# Editing a minibinder against a Haladaptatus GrpB family protein

The target was a GrpB family protein from an unclassified Haladaptatus, possibly a single domain of it.

Target sequence: MEDIRIEIVEYDPEWPVHFEREATRMEEILGEHVVSIEHIGSTSVPGLPAKPIVDICPVVSDMDEGRTCAELLQEAGYSPGEQDRPDDWISLGRNHDEGQQFNVHIRPRYSDAVTRYLLLREYLRDHPEAREEYGEVKRKAAENHSTDITEYTRAKSDIIQSILECARNEGYDPKIE

Starting 67-residue minibinder: QNKRTWKLPILGRTFILTQYEDGTYFLFDYKEQDFGFTLEADKDANILRQVIDLAEHFYKALEIVRQ

Predicted complex (target, then binder):
Amino acid sequence: MEDIRIEIVEYDPEWPVHFEREATRMEEILGEHVVSIEHIGSTSVPGLPAKPIVDICPVVSDMDEGRTCAELLQEAGYSPGEQDRPDDWISLGRNHDEGQQFNVHIRPRYSDAVTRYLLLREYLRDHPEAREEYGEVKRKAAENHSTDITEYTRAKSDIIQSILECARNEGYDPKIE
Amino acid sequence: QNKRTWKLPILGRTFILTQYEDGTYFLFDYKEQDFGFTLEADKDANILRQVIDLAEHFYKALEIVRQ
């Protein structure tokens, strides 16, 4: 059993403000090595309860650029994640003085991960009923499985897949640039 | 809960495969905690094949990227 607790809190309207400030810093650090910097995850959806960690996705043309971005961010004070995946994902983290935590997910532009992040974000932003259902599922999953990441993930899996299917069926096709 | 769990290093990722007493499995990438896949094990001689096929289909993004 893991020691880390999974906690879901009510939506905080400061999360987009924290994202924009951090993304502006990242743009200055990364320059032309990054294609775009996206606010992803549940904190990017107004009204959605979430873990209070802002997820940021610097989207890159390829993972050679991704490795360059990771090096620049580490020089700027970001901490590398515990596990690297050199093919399609580099993770980093950062805590700011006011206590806001950030997870950074560097991904290649055409990866399935970026597509999923954007489909979930755009669909949930548009659909209050789906958003409310997903929030309730997450809260119950966290309450029932606060120290079991496998069961927490499993409890959310069906609704996430349903949302992705609905988004595709309704013609969502989000694009980077 | 009677369950059995493996960590599977496939394609540079750590997958978590869990077997449940009702004969189902749940597979997810440890670092992608948004969702995973429920697999049926009634053809259990091939569960590892199903895992490899899913990993290749859904997580081998870099070989597909073109500019």
């Amino acid at each position: 059993m893991e020691d880390i607790r999974i906690e879901i809190v009510e939506y905080d309207p400061e999360w987009p403000v924290h994202f924009e400030r951090e993304a502006t810093r990242m743009e200055e650090i990364l320059g032309e090595h990054v294609v775009s910097i996206e606010h992803i995850g549940s904190t990017s959806v107004p009204g959605l309860p979430a873990k209070p960690i802002v997820d940021i996705c610097p989207v890159v043309s390829d993972m050679d650029e991704g490795r360059t971005c990771a090096e620049l961010l580490q020089e700027a004070g970001y901490s590398p994640g515990e596990q690297d995946r050199p093919d399609d994902w580099i993770s980093l983290g950062r805590n700011h003085d006011e206590g806001q935590q950030f997870n950074v997910h560097i991904r290649p532009r055409y990866s399935d991960a970026v597509t999923r992040y954007l489909l979930l974000r755009e669909y949930l932003r548009d659909h209050p009923e789906a958003r409310e259902e997903y929030g309730e599922v997450k809260r119950k999953a966290a309450e029932n499985h606060s120290t079991d990441i496998t069961e927490y993930t499993r409890a959310k899996s069906d609704i996430i897949q349903s949302i992705l299917e609905c988004a595709r069926n309704e013609g969502y096709d989000p694009k980077i640039e | 809960q009677n369950k059995r769990t493996w960590k599977l290093p496939i394609l540079g990722r750590t997958f978590i495969l869990t077997q449940y007493e009702d004969g189902t499995y749940f597979l997810f990438d440890y670092k992608e905690q948004d969702f995973g896949f429920t697999l049926e094990a009634d053809k259990d001689a091939n569960i590892l094949r199903q895992v490899i096929d899913l990993a290749e289909h859904f997580y081998k993004a870099l070989e597909i990227v073109r500019q």

Structures and outcomes alike were computed: a score for the modelled interface, not an assay, decided each verdict.

The starting binder laid Tyr20 (strand 2), Phe26 and Phe28 (strand 3) along the target helix that runs from Ile149 to Gln161. The loop after strand 3 followed, its Glu32 pairing with target Arg107 and Arg116, and its Phe35 resting against target Arg116, Ser157, Ile160 and Gln161. Each mutant was built on, and compared with, the best design so far, called the parent.

## 1. F28A+F35G

Computed binding went down sharply with F28A+F35G, and the mutant could not be placed reliably. Binder Phe28 had covered target Thr150 and Thr153, while Phe35 lay farther along that helix. Alanine and glycine probably left too little surface to fill either spot.

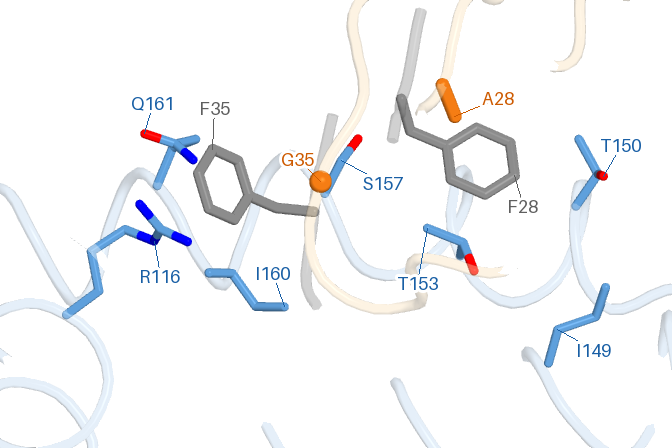
F28A and F35G near target Thr150, Thr153, Ser157 and Ile160, with old side chains gray, new ones orange and target residues blue. In every panel, a dashed line is a polar contact in that particular model; the text counts only contacts that most of the models share.

## 2. Y20H+F28E

Y20H+F28E gave a far poorer predicted binder with no trustworthy pose. Binder Tyr20 had hydrogen-bonded to target Glu151 and leaned on Arg154. Histidine has a shorter reach, and glutamate at 28 put a charge where a ring had covered two target threonines; either could have hurt.

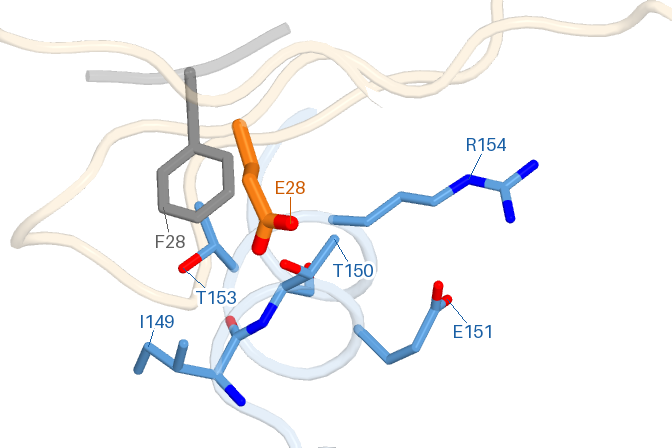
F28E, overlaid on the parent's pose, beside target Thr150, Glu151 and Thr153.

## 3. T18D+T24L+F26Y

T18D+T24L+F26Y was far inferior by the score, and its placement was uncertain. The binder's two strand threonines had only grazed the target, whereas Phe26 sat against target Thr153, Arg154 and Ser157. An added hydroxyl may have fitted badly there, or aspartate, a weak strand former, may have unsettled the sheet.

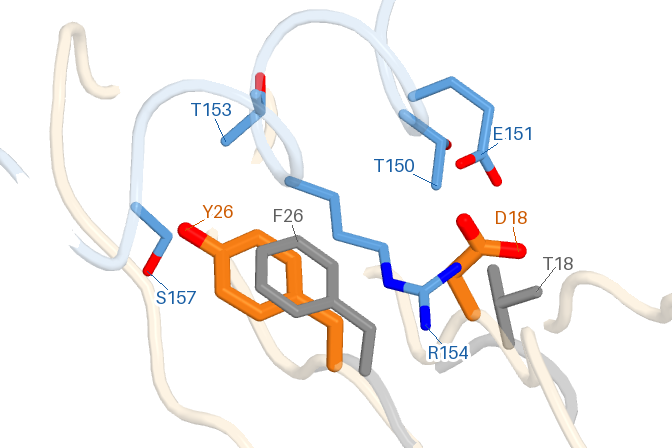
F26Y and T18D, overlaid on the parent's pose, near target Thr150, Thr153, Arg154 and Ser157.

## 4. T14I+Q33W

Computed binding went up with T14I+Q33W. In the binder loop, Trp33 kept glutamine's contact with target Ile149 and backbone hydrogen bond to Lys156, then added Ile4 and a backbone bond to Thr153. Binder Ile14 made no lasting contact, and Glu32 lost its hold on target Trp89 and Arg107. A large ring meeting two isoleucines was the likelier source of the gain, though neither edit was tested alone. This mutant became the parent.

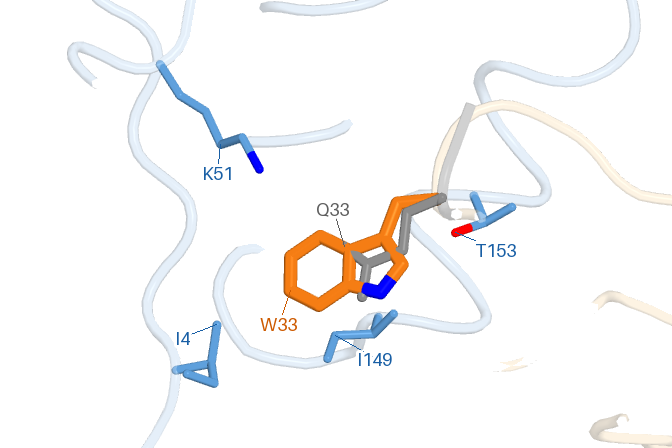
Q33W among target Ile4, Lys51, Ile149 and Thr153.

## 5. E32D+W33D+V51S

E32D+W33D+V51S was computed to be unfavorable. Binder Asp32 and Asp33 formed salt bridges with target Arg107 and Lys51, respectively, and Ser51 only brushed the surface. However, the contact with target Ile4 vanished, and binder Phe35 left target Ser157 and Gln161. The new charge pairs apparently did not repay the lost packing.

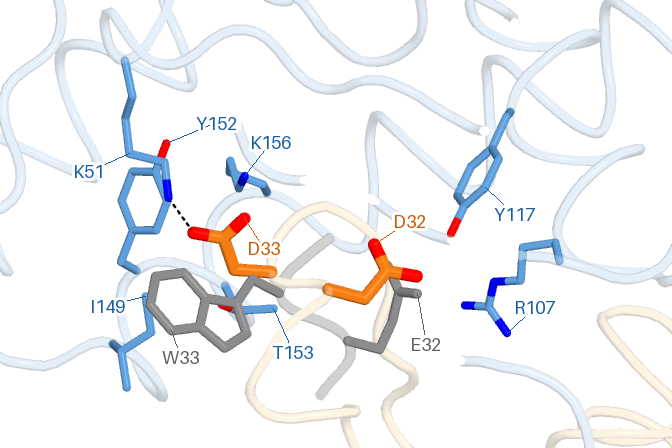
W33D and E32D near target Lys51, Arg107 and Ile149.

## 6. R13K+D34S+G36W

With R13K+D34S+G36W, computed binding fell steeply and no dependable pose emerged. Binder Arg13 had paired with target Asp88, and Asp34 with target Lys156, a bridge serine cannot make. The backbone of binder Gly36 had bonded to target Ser157 and Gln161, so tryptophan may have been too bulky that close to the helix.

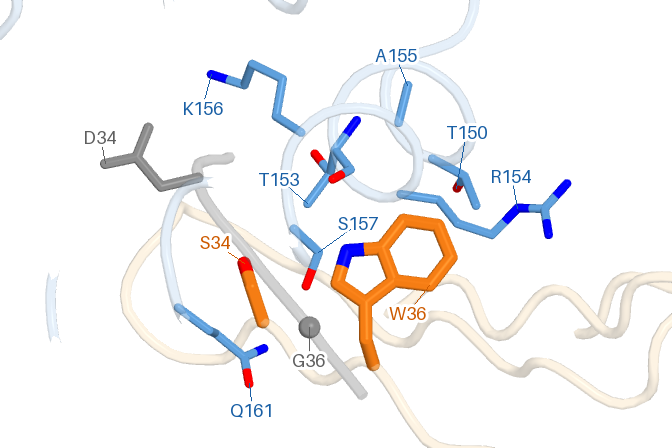
D34S and G36W, overlaid on the parent's pose, by target Lys156, Ser157 and Gln161.

## 7. I14W+E32L+D34E

The I14W+E32L+D34E mutant was a poorer predicted binder. Its Trp14 and Leu32 hardly reached the target. Although Glu34 preserved the charge, it lost aspartate's bridge to target Lys156 and its snug contact with Ile160, suggesting that side-chain length mattered in this loop.

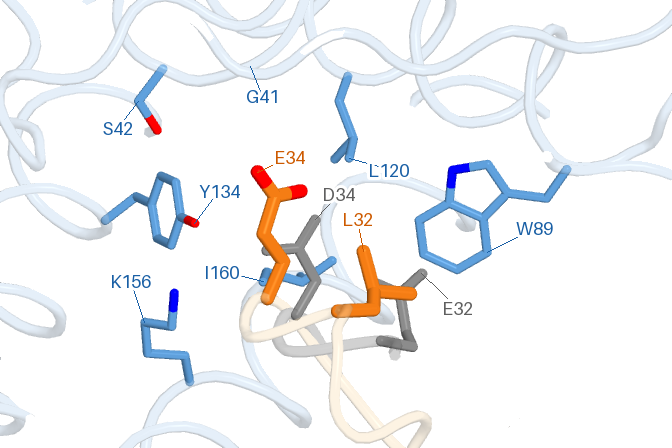
D34E and E32L near target Trp89, Lys156 and Ile160.

## 8. K31D+D34E

K31D+D34E proved strongly unfavorable in the computation, leaving the pose unresolved. Binder Lys31 had bridged to target Asp84, bonded to Ser91 and the Gln83 backbone, and lain against Trp89. Reversing its charge beside an acidic loop plausibly added repulsion to any cost of Glu34.

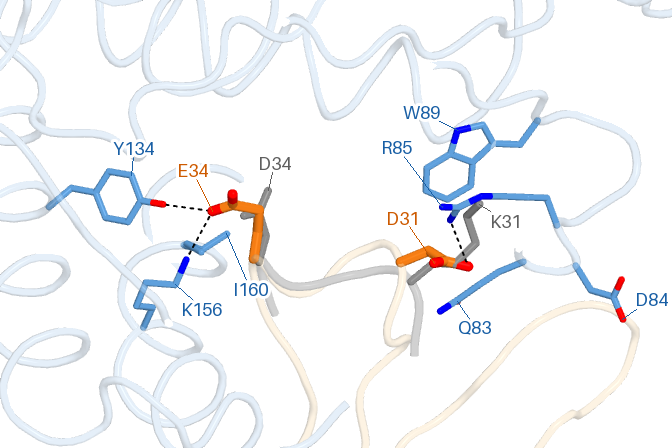
K31D and D34E with target Asp84, Trp89 and Lys156.

## 9. Y20E+W33K+F37S

By the score, Y20E+W33K+F37S was far inferior, with no credible placement. Three binder rings went at once: Tyr20 from target Glu151 and Arg154, Trp33 from target Ile4 and Ile149, and the lightly engaged Phe37. Glu20 and Lys33 may also have met like charges in target Glu151 and Lys51.

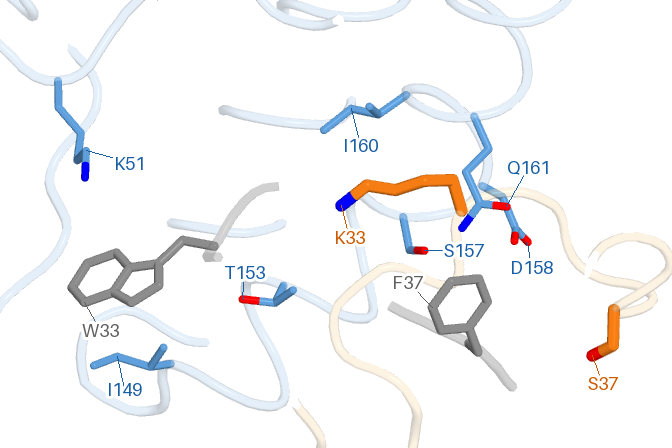
W33K and F37S, overlaid on the parent's pose, near target Lys51, Ile149 and Gln161.

## 10. G36N+T38F+V51S

G36N+T38F+V51S made a far better predicted binder, and the pose shifted. Binder Asn36 hydrogen-bonded to target Ser157 and the Thr153 backbone, while its own backbone bonded to target Arg116. On strand 4, Phe38 covered target Ser157 and Gln161, where threonine had made no lasting contact. Binder Ser51 remained marginal.

In the new pose, binder Phe35 sat among target Ile40, Gly41, Asp55, His105 and Tyr117, and Glu32 bonded to target His105. The amide and the added ring may together have seated the loop more deeply, but no edit was isolated. This mutant was carried forward as the parent.

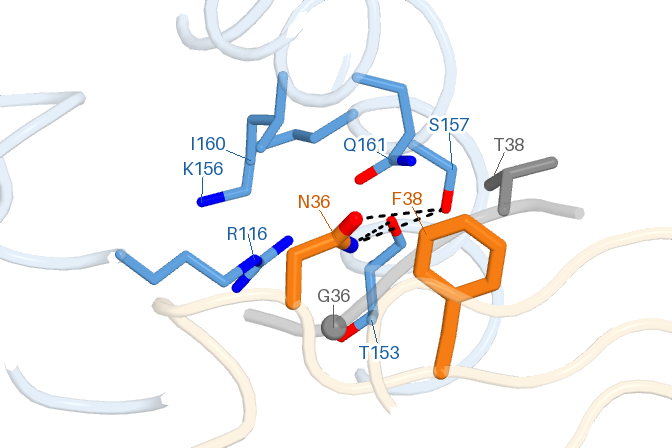
G36N and T38F, with the old binder overlaid on the new pose, beside target Arg116, Thr153, Ser157 and Gln161.

## 11. R13M+E32H

Computed binding dropped a long way with R13M+E32H. Binder Glu32 had bridged to target Arg107 and hydrogen-bonded to His105 and Tyr117; histidine kept only the contact with Trp89. Binder Met13 lay against target Gln83 and Arg85 but gave up the bridge to Asp88. Losing both charge pairs probably contributed.

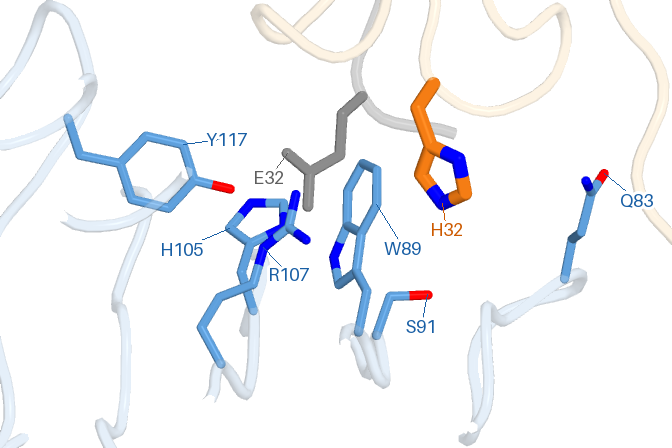
E32H among target Trp89, His105, Arg107 and Tyr117.

## 12. Y20E+R49N

Y20E+R49N was inferior by the score. Binder Glu20 paired with target Arg154, but sat near the like-charged Glu151 and lacked tyrosine's packing on both. On strand 5, Asn49 touched target Gln161 in place of arginine's bridge to Asp158. Tyrosine seemed better suited to the target's adjacent opposite charges.

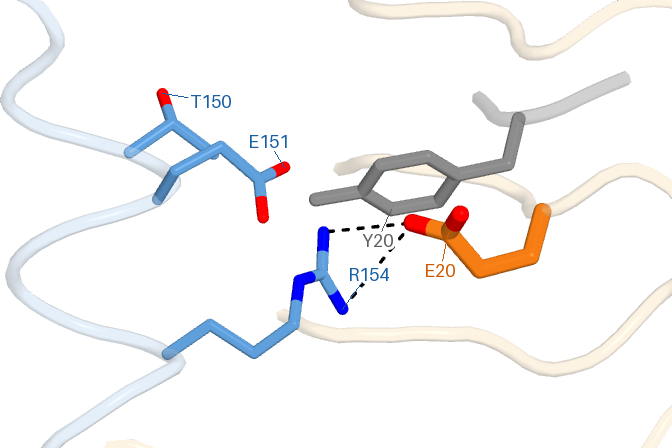
Y20E beside target Thr150, Glu151 and Arg154.

## 13. F26M+E32Q+N36D

A much poorer predicted binder came from F26M+E32Q+N36D, which had no reliable pose. Binder Met26 removed the ring from target Thr153 and Arg154, and Gln32 removed the charge facing target Arg107. Unlike asparagine, Asp36 could not donate a side-chain hydrogen bond to the target's Thr153 backbone. Any of these could have been responsible.

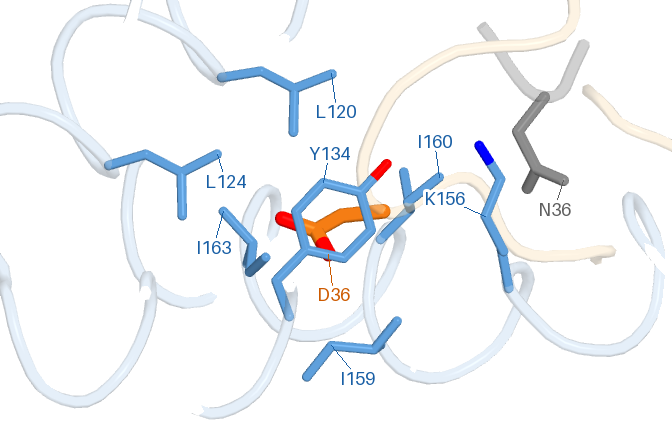
N36D, overlaid on the parent's pose, near target Leu120, Lys156 and Ile160.

## 14. I10V+E32D+F38I

I10V+E32D+F38I was computed to be highly unfavorable, and the binder moved. Its Asp32 still reached target Arg107 and Tyr117 but no longer His105. Binder Ile38 lost the ring's contacts with target Ser157 and Gln161, while position 10 stayed off the interface. The shorter side chains at 32 and 38 may have loosened the fit, as binder Phe28 and Tyr30 also slipped off target Ile149.

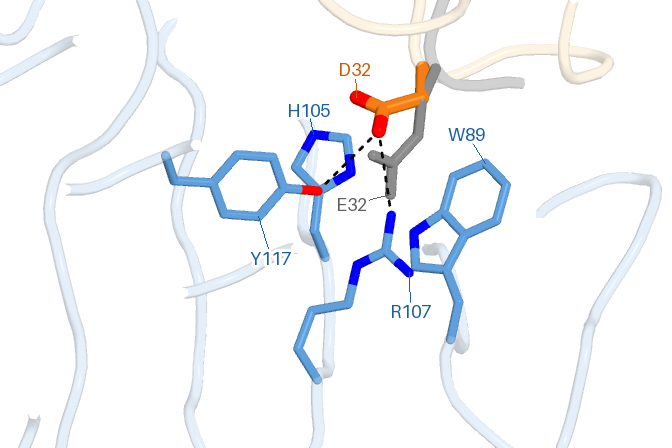
E32D with target Trp89, His105, Arg107 and Tyr117.

## 15. P9E+F37L

For P9E+F37L, computed binding went down. Binder Phe37 had spanned target Ala113, Arg116 and Tyr117, whereas leucine reached only Arg116, and binder Glu32 and Asn36 each lost a hydrogen bond. Position 9 had scarcely met the target, so the missing ring was the likelier cause.

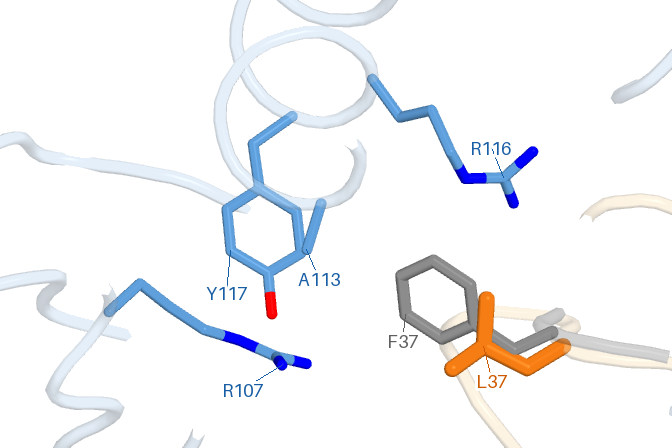
F37L against target Ala113, Arg116 and Tyr117.

## 16. Y30R+W33I+F35Y

Y30R+W33I+F35Y came out far inferior by the score. Binder Arg30 traded packing on target Ile4 and Ile149 for a bridge to Glu82. The loop rearranged: Ile33 took Phe35's place by target Ile40, His105 and Tyr117, while Tyr35 moved to target Ile149 and Tyr152, where Trp33 had been. Both sites stayed occupied, but apparently by less suitable side chains.

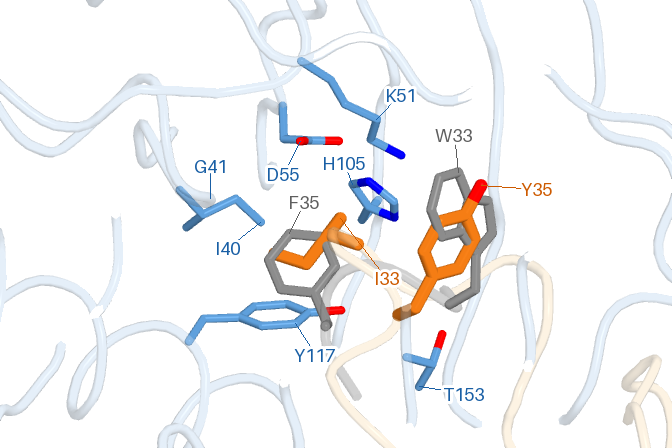
F35Y and W33I near target Ile40, Lys51, His105 and Tyr117.

## The final design

The best design was mutant 10, carrying T14I+Q33W+G36N+T38F+V51S. It was a far better predicted binder than the start, with a confidently modelled interface.

Final sequence: QNKRTWKLPILGRIFILTQYEDGTYFLFDYKEWDFNFFLEADKDANILRQSIDLAEHFYKALEIVRQ

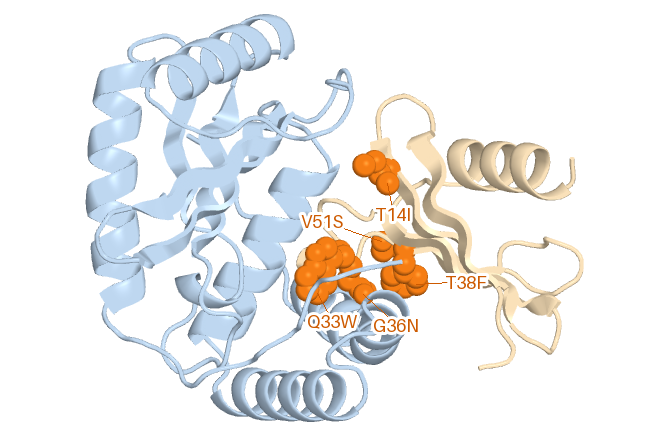
The final complex, with the target pale blue, the binder pale orange and side chains that differ from the start as orange spheres.

## What the target wanted

Every mutant combined edits, so preferences at single positions remained inferences.

The predictions favored binder rings along the target's 149–161 helix: Tyr20 at Glu151 and Arg154, Phe26 and Phe28 around Thr153, Tyr30 at Ile149, and Phe38 at Ser157 and Gln161. The binder loop fared best with further aromatics: Trp33 by target Ile6 and Tyr152, Phe35 by target Ile40 and His105, and Phe37 by target Ala113 and Tyr117.

Polar positions appeared to need the right length as well as the right charge. The favored pairings were binder Glu32 with target His105 and Arg107, Asp34 with target Lys51 and Lys156, and the neutral amide of Asn36 with target Thr153 and Ser157. Binder Arg13 and Arg49 answered target Asp88 and Asp158.

The predictions argued against shrinking the rings, exchanging their packing for salt bridges, making binder position 31 acidic, or putting great bulk or a negative charge at 36. Even mutants with mild swaps, such as aspartate for glutamate or tyrosine for phenylalanine, were computed to bind less well.